# Side-chain replacements in a minibinder against a Neglectibacter timonensis lipoprotein

A binding site made of loops poses a mixed chemical problem: nonpolar side chains lie among hydroxyls, carboxylates and exposed backbone groups, and a binder must cover the former without stranding the latter away from water. Here the site belongs to a lipoprotein from Neglectibacter timonensis, and the binder is a helical miniprotein of 87 residues.

Target sequence, possibly one domain of the protein: MMKKSYFSLFLLTAALLLTGCAADKSAGPELRTYAYTASEEPVKPTLQFQEDGQFQFSYSVLSSQILCGAYEVQDDSLLLKAEGDSGIYVFRLNGEFLTFDAKASPKLPGFASIPDGAVFR

Starting binder: SEEAVARFLAEKYRELLARTREAVARGESELATILMIAETNRQRRRFIEENLSDPEVQKRYFEAAQDIIAEAVKVYKEARREAAERQ

Co-folded model of the target and the binder:
Amino acid sequence: MMKKSYFSLFLLTAALLLTGCAADKSAGPELRTYAYTASEEPVKPTLQFQEDGQFQFSYSVLSSQILCGAYEVQDDSLLLKAEGDSGIYVFRLNGEFLTFDAKASPKLPGFASIPDGAVFR
Amino acid sequence: SEEAVARFLAEKYRELLARTREAVARGESELATILMIAETNRQRRRFIEENLSDPEVQKRYFEAAQDIIAEAVKVYKEARREAAERQ
């Protein structure tokens, strides 16, 4: 069986899916650093987005790692797909702000002080 | 080895709690104390990574190290509250 035919079909299918995702960039987050400015922690939690479709989520200076991975926008939800089997963290897009949805996200370590509804600006 | 990592974590846990209480007693700033705690967590991660190769085993000890940090923060907050009550 010739692999050329299946390879071309897979490329067409992948291209259609990618085109659909790329068409909604105006609804995505800004390519900058958002901070939970109301935090009482001496170093504020931050969430940063990059041109390559990656995020960096620093939920606490106390953590030994920053959560990193690819993000996706579904309607007004921002899905952060953390690498290393760390789960999917959910934020709500609210124009200039992002709101943490703790109920839809994995539990953060107990030293992280980011409540449900925390506003990242 | 797991035995070496477990011994390291137990030893550093006791040390961290003592250092945290001492920092509050000396009136260290919150930022300085939190950065000290954060540095010990980075040291624990490095030690785990250097002494264990199986990612599933590493993950268990990363979680244990995070529990140690959570306890140190609890101790810190309690000590600060008690110090504030004396003022």

All structures and binding effects here are model predictions, so experiments might show something different.

In the starting design, binder helix 2 runs past target Pro42, Leu62, Ser64 and Gln65, while helix 3 meets target Leu62, Pro109 and Phe111. A script chooses the replacements, which are always in the binder, and each design is made from the running best and compared with it.

## 1. p.Gln66Asp

Binder Gln66, on helix 3, rests against target Pro109 and Phe111. With aspartate there, predicted affinity increases, and the design becomes the running best. Asp66 keeps the same neighbours. Elsewhere, binder Ala70 gains contact with target Phe111, binder Ile69 leaves target Leu62, and binder Glu30 approaches the like-charged target Glu41. The shorter side chain may let helix 3 settle closer to the phenyl ring.

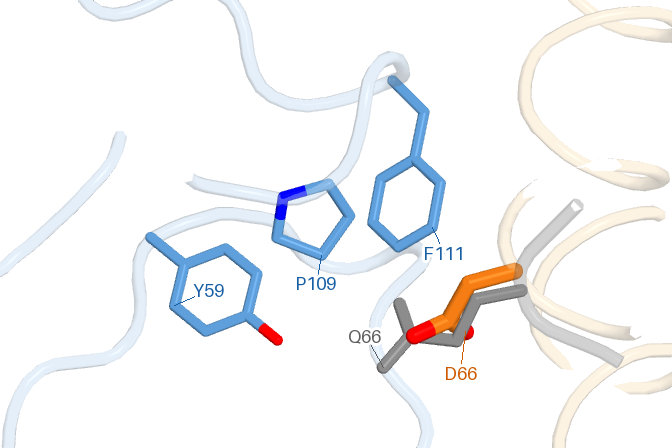
The p.Gln66Asp replacement, with the old side chain in gray, the new one in orange, and target Tyr59, Pro109 and Phe111 in blue. Dashes in these pictures mark polar contacts in a single prediction; a bond that most other predictions lack is treated as absent in the text.

## 2. p.Arg42Tyr/p.Arg45Thr

On helix 2, binder Arg42 grazes target Val61, and binder Arg45 lies along target Ser64 and Gln65, hydrogen bonding to them. The design scores far below the running best. Tyr42 and Thr45 only brush target Ser64, and binder Ala70 loses target Gly110 and Phe111. Threonine is probably too short to cover the loop as arginine does, although the effects of the replacements cannot be separated.

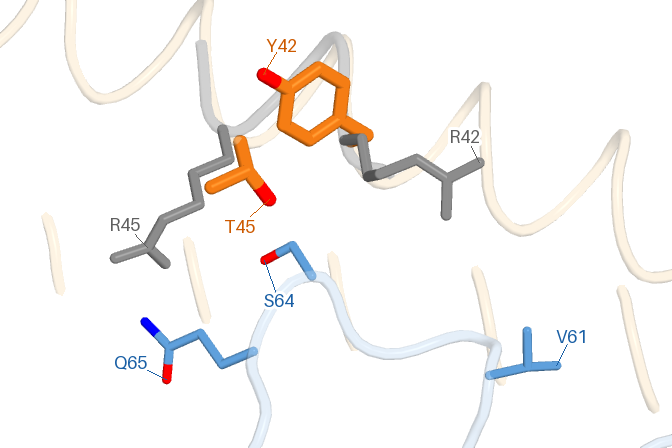
The p.Arg42Tyr/p.Arg45Thr replacements with target Val61, Ser64 and Gln65.

## 3. p.Glu30Ala

Binder Glu30, on helix 2, touches target Pro42 and sits near the negative charge of target Glu41. The alanine variant is expected to be a weaker binder. Ala30 hardly reaches the proline, and binder Arg45 loses its hold on target Gln65, though binder Ile69 regains target Leu62. The lost contacts seem to outweigh any relief from charge repulsion.

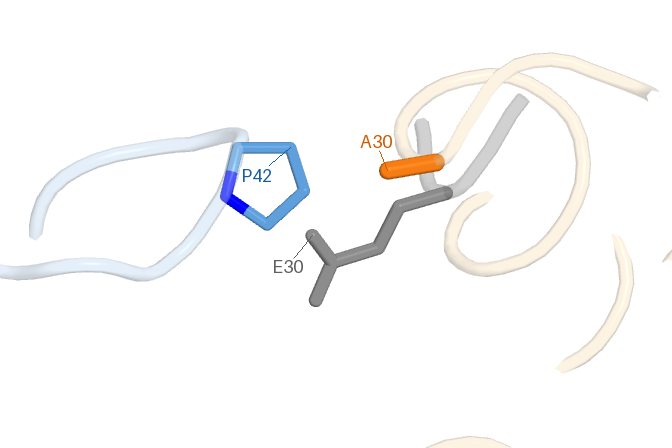
The p.Glu30Ala replacement beside target Pro42.

## 4. p.Asp66Thr

Binder Asp66 lies against target Pro109 and Phe111. Threonine in its place is predicted to be strongly deleterious. It touches the same residues, so the contacts do not explain the result. Possible causes are the loss of the carboxylate and threonine's branched β-carbon, which fits poorly in a helix.

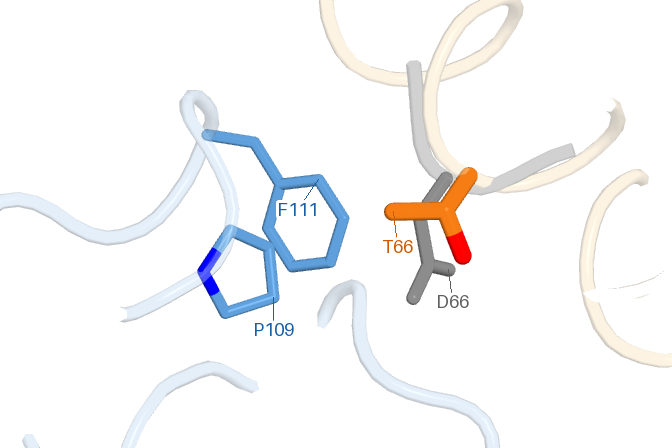
The p.Asp66Thr replacement with target Pro109 and Phe111.

## 5. p.Ile34Trp/p.Arg45Tyr

Binder Ile34, on helix 2, contacts target Pro42 and Leu62, while binder Arg45 hydrogen bonds to target Ser64 and Gln65. The design with aromatic residues at both positions is superior by the score and becomes the running best.

Trp34 keeps the nonpolar contacts and adds a hydrogen bond to target Glu41, and Tyr45 covers target Ser64 and Gln65 without arginine's hydrogen bonds. Binder Ile69 returns to target Leu62. Target Glu41 is no longer close to binder Glu30, but also loses a salt bridge with binder Lys77. Broad rings plausibly cover these loops more fully, though neither replacement can be credited alone.

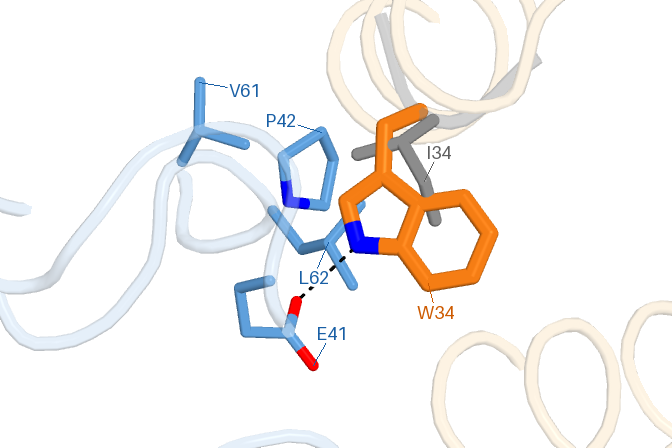
The p.Ile34Trp replacement with target Glu41, Pro42, Val61 and Leu62.

## 6. p.Leu31Met/p.Tyr45Met

Binder Leu31, on helix 2, meets target Pro42, and binder Tyr45 covers target Ser64 and Gln65. When both become methionine, predicted affinity decreases sharply. Met31 keeps the proline and also reaches target Val43, but Met45 retains only target Ser64, and the hydrogen bond from binder Trp34 to target Glu41 disappears. Flexible chains may hold the loops less well, with either replacement possibly responsible.

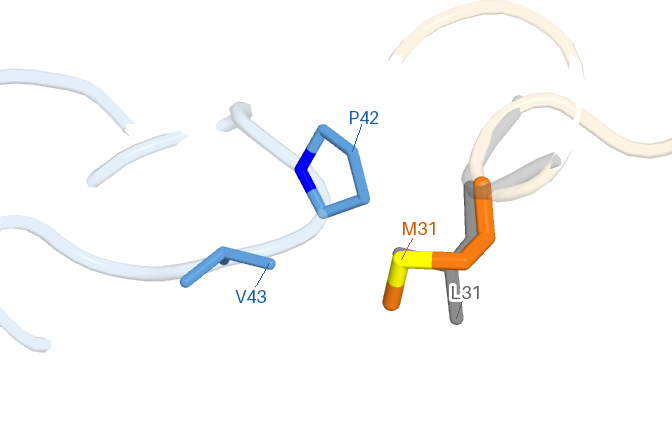
The p.Leu31Met replacement with target Pro42 and Val43.

## 7. p.Asn41Asp

Binder Asn41, on helix 2, hydrogen bonds to the backbone of target Leu62. The aspartate design is far inferior by the score. Asp41 bonds instead to the backbone and side chain of target Ser64, and binder Ala70 loses target Gly110. Aspartate has asparagine's shape but lacks its side-chain donor, and burying a charge against the loop may cost more than the new bonds repay.

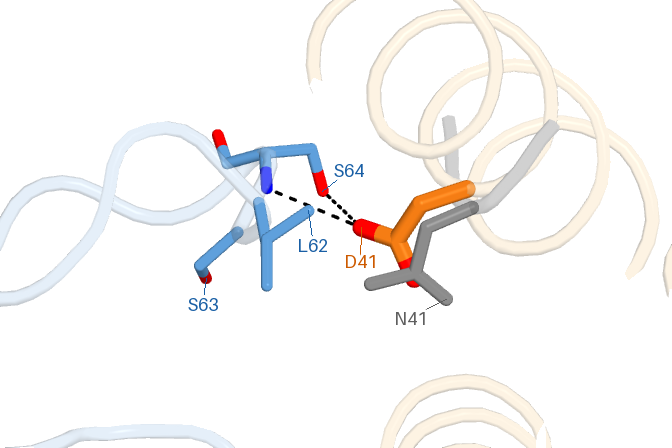
The p.Asn41Asp replacement with target Leu62, Ser63 and Ser64.

## 8. p.Ala70Trp

Binder Ala70, on helix 3, sits against target Gly110 and Phe111. Tryptophan here is predicted to be about neutral, and alanine stays. Trp70 touches the same residues, suggesting that there is room for its ring. The hydrogen bond from binder Asn41 to target Leu62 is lost, so either the ring compensates or that bond is only part of asparagine's value.

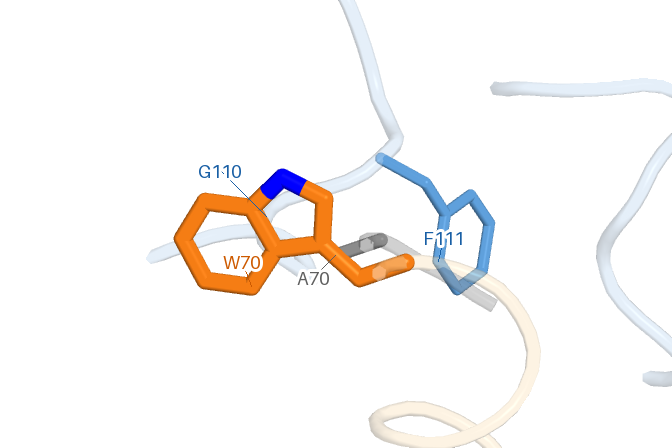
The p.Ala70Trp replacement with target Gly110 and Phe111.

## 9. p.Asn41Ala/p.Ala70Asp

Binder Asn41 bonds to the backbone of target Leu62, and binder Ala70 contacts target Gly110 and Phe111. This design is expected to be a much weaker binder. Ala41 makes only glancing contact with the leucine, while Asp70 hydrogen bonds to the backbone of target Gly110 and Phe111. Removing the amide probably leaves the loop poorly supported, but a cost from Asp70 cannot be excluded.

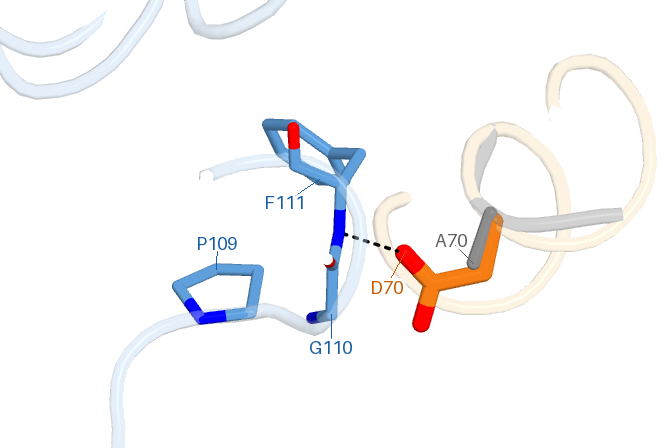
The p.Ala70Asp replacement with target Pro109, Gly110 and Phe111.

## 10. p.Tyr45Gln

The ring of binder Tyr45 spans target Ser64 and Gln65. With glutamine, the design scores below the running best. The new side chain touches and hydrogen bonds to target Ser64 but no longer covers target Gln65. This isolated replacement suggests that breadth of contact matters more here than an added hydrogen bond.

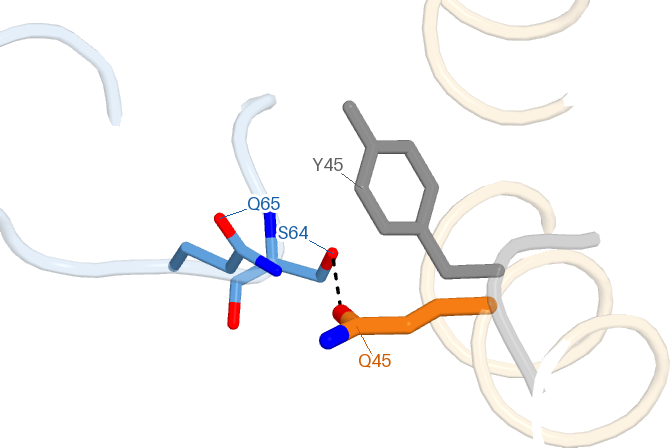
The p.Tyr45Gln replacement with target Ser64 and Gln65.

## 11. p.Ala70Glu

The methyl group of binder Ala70 touches target Gly110 and Phe111. Predicted affinity is essentially unchanged with glutamate, and the replacement is not carried forward. Glu70 keeps the glycine contact but gives up the phenylalanine. Its carboxylate may remain in water, as would suit a position at the rim of the interface.

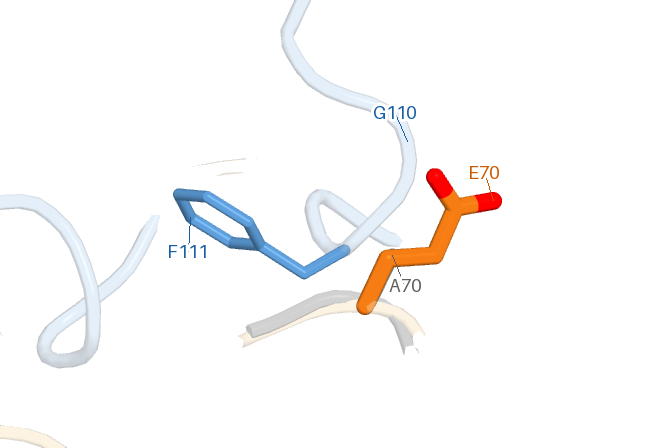
The p.Ala70Glu replacement with target Gly110 and Phe111.

## 12. p.Asp66Ala

Binder Asp66 contacts target Pro109 and Phe111. Trimming it to alanine is predicted to be deleterious. Ala66 loses the proline and only skims the phenylalanine. Since alanine suits helices well, the penalty more likely comes from lost contact or charge than from the fold.

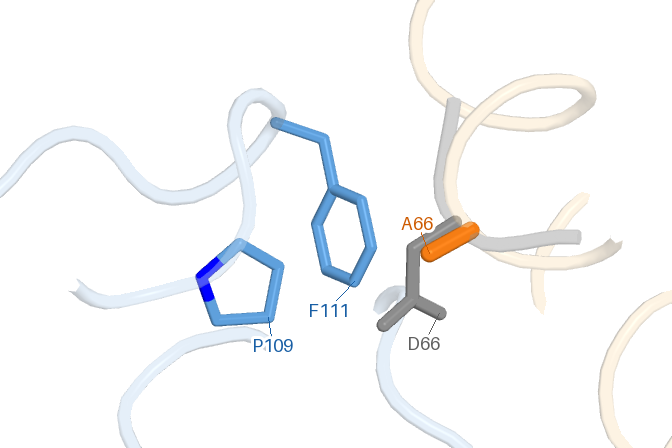
The p.Asp66Ala replacement with target Pro109 and Phe111.

## 13. p.Asn41Tyr

The amide of binder Asn41 engages the backbone of target Leu62. Tyrosine brings a large decrease in predicted affinity. Its ring lies against target Ser63, Ser64 and Phe111, without the backbone hydrogen bond. The wider contact apparently cannot substitute for a compact polar group fitted closely to the loop.

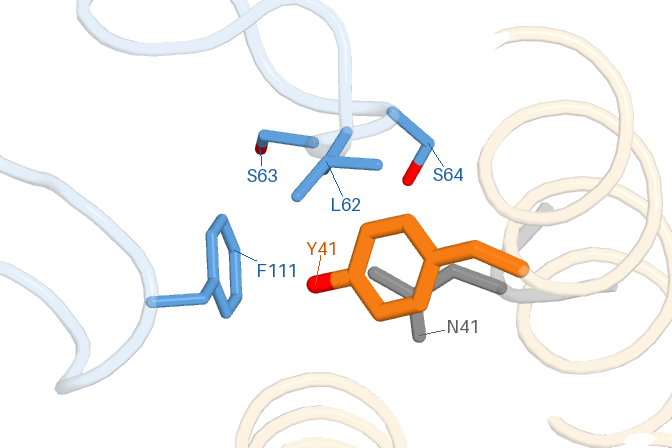
The p.Asn41Tyr replacement with target Leu62, Ser63, Ser64 and Phe111.

## 14. p.Arg44Met

Binder Arg44, on helix 2, has no persistent contact with the target. The methionine design scores above the running best and takes its place. Met44 has no lasting target partner either, so interface contacts offer no explanation. An indirect effect on the binder's internal packing or overall charge is possible.

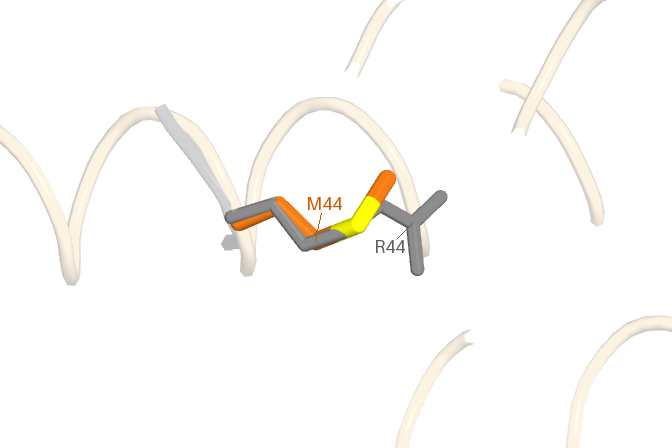
The p.Arg44Met replacement, with no target residue near enough to be drawn.

## 15. p.Ala38Val/p.Ala70Gly

Binder Ala38, on helix 2, rests on target Leu62, and binder Ala70 on target Gly110 and Phe111. Together the replacements are predicted to be strongly deleterious. Val38 reaches target Val61 as well as Leu62, Gly70 scarcely meets target Phe111, and binder Leu31 loses target Pro42. Valine may wedge helix 2 away from the target, and glycine may loosen helix 3, but their shares are unresolved.

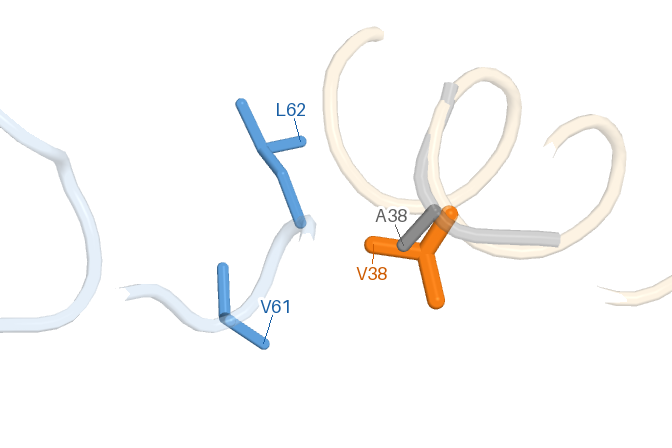
The p.Ala38Val replacement with target Val61 and Leu62.

## 16. p.Ala38Tyr

Binder Ala38 presents its methyl group to target Leu62. The tyrosine design is inferior by the score. Tyr38 keeps that contact and adds target Ser63, so no lost contact accounts for the decline. A small residue may simply allow the helix to sit better against the loop.

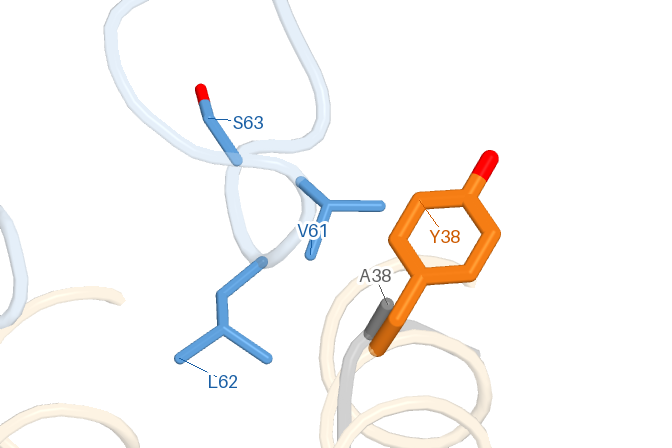
The p.Ala38Tyr replacement with target Val61, Leu62 and Ser63.

## 17. p.Ile37Phe/p.Asn41Glu

Binder Ile37, on helix 2, touches target Leu62, while binder Asn41 bonds to that residue's backbone and makes a backbone hydrogen bond with target Ser64. The design scores far below the running best. Phe37 still meets the leucine, and the new glutamate lies against target Ser63 and Ser64, bonding to the latter's backbone and side chain. The resemblance to p.Asn41Asp suggests another poorly tolerated carboxylate, although phenylalanine's bulk may contribute.

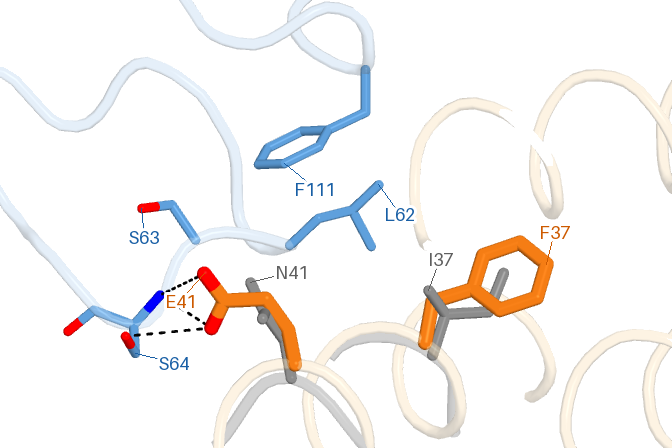
The p.Ile37Phe/p.Asn41Glu replacements with target Leu62, Ser63, Ser64 and Phe111.

## 18. p.Ile37Arg/p.Val73Ala

Binder Ile37 lies against target Leu62, and binder Val73, on helix 3, lightly touches target Leu62 and Phe111. The variant is expected to be a far weaker binder. Its placement on the target is too uncertain for new contacts to be described. Adding a charge beside the leucine while shrinking a nearby nonpolar side chain could disrupt the hydrophobic centre of the interface.

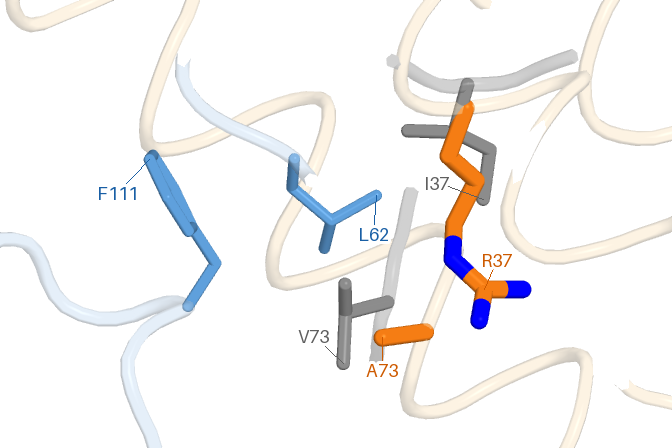
The p.Ile37Arg/p.Val73Ala replacements with target Leu62 and Phe111.

## 19. p.Asp66Val

Binder Asp66 adjoins target Pro109 and Phe111. With valine, predicted affinity decreases greatly. Val66 keeps those neighbours, but binder Ala70 loses target Gly110. Valine and threonine both carry large penalties where alanine's is more moderate, which points to β-branching as a liability beyond the loss of charge.

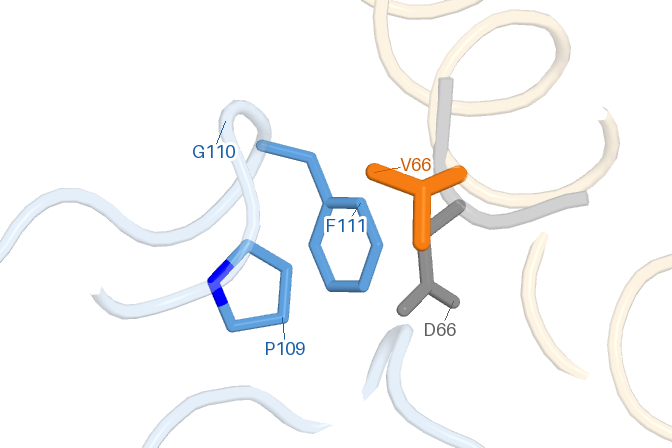
The p.Asp66Val replacement with target Pro109, Gly110 and Phe111.

## The best design and what the target favors

The best design overall is design 14, which carries p.Ile34Trp/p.Arg44Met/p.Arg45Tyr/p.Gln66Asp. It scores far above the starting binder, and its interface is modelled with confidence.

Final binder: SEEAVARFLAEKYRELLARTREAVARGESELATWLMIAETNRQMYRFIEENLSDPEVQKRYFEAADDIIAEAVKVYKEARREAAERQ

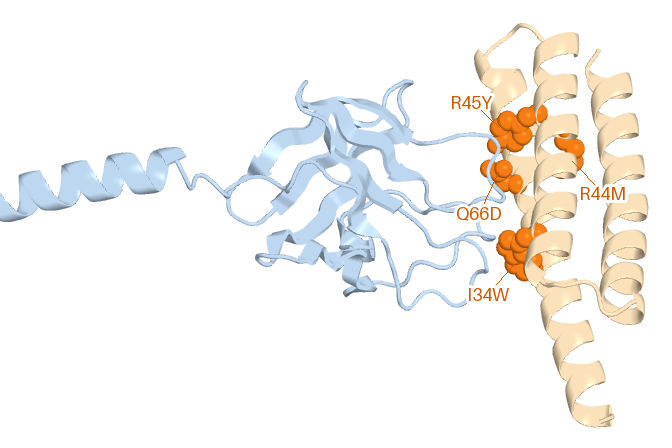
The whole final complex, with the target in pale blue, the binder in pale orange, and side chains that differ from the start as orange spheres.

The predictions favor a nonpolar centre around target Leu62, formed by binder Trp34, Ile37, Ala38 and Ile69, with the last also reaching target Phe111. Binder Glu30, Leu31 and Trp34 cover target Pro42, and a broad ring at binder position 45 covers target Ser64 and Gln65. Tryptophan at position 34 is supported only in combination with Tyr45, and its hydrogen bond to target Glu41 does not persist in the final model.

At binder position 41, the predictions favor asparagine, a compact neutral amide that meets the target backbone. At position 66 they favor aspartate against target Pro109 and Phe111. Binder position 70 is more permissive, accepting alanine, tryptophan or glutamate about equally, and methionine is preferred to arginine at position 44 despite having no steady target contact.

The predictions argue against an acidic or bulky residue at binder position 41, β-branching at 66, enlargement at 38 and truncation to alanine at 30 or 66. Less certainly, because the evidence comes from paired replacements, they also disfavor arginine at 37 and glycine at 70. On these loops, added contacts and hydrogen bonds often accompany lower predicted affinity, so the fit of a side chain's size, shape and charge is the better guide.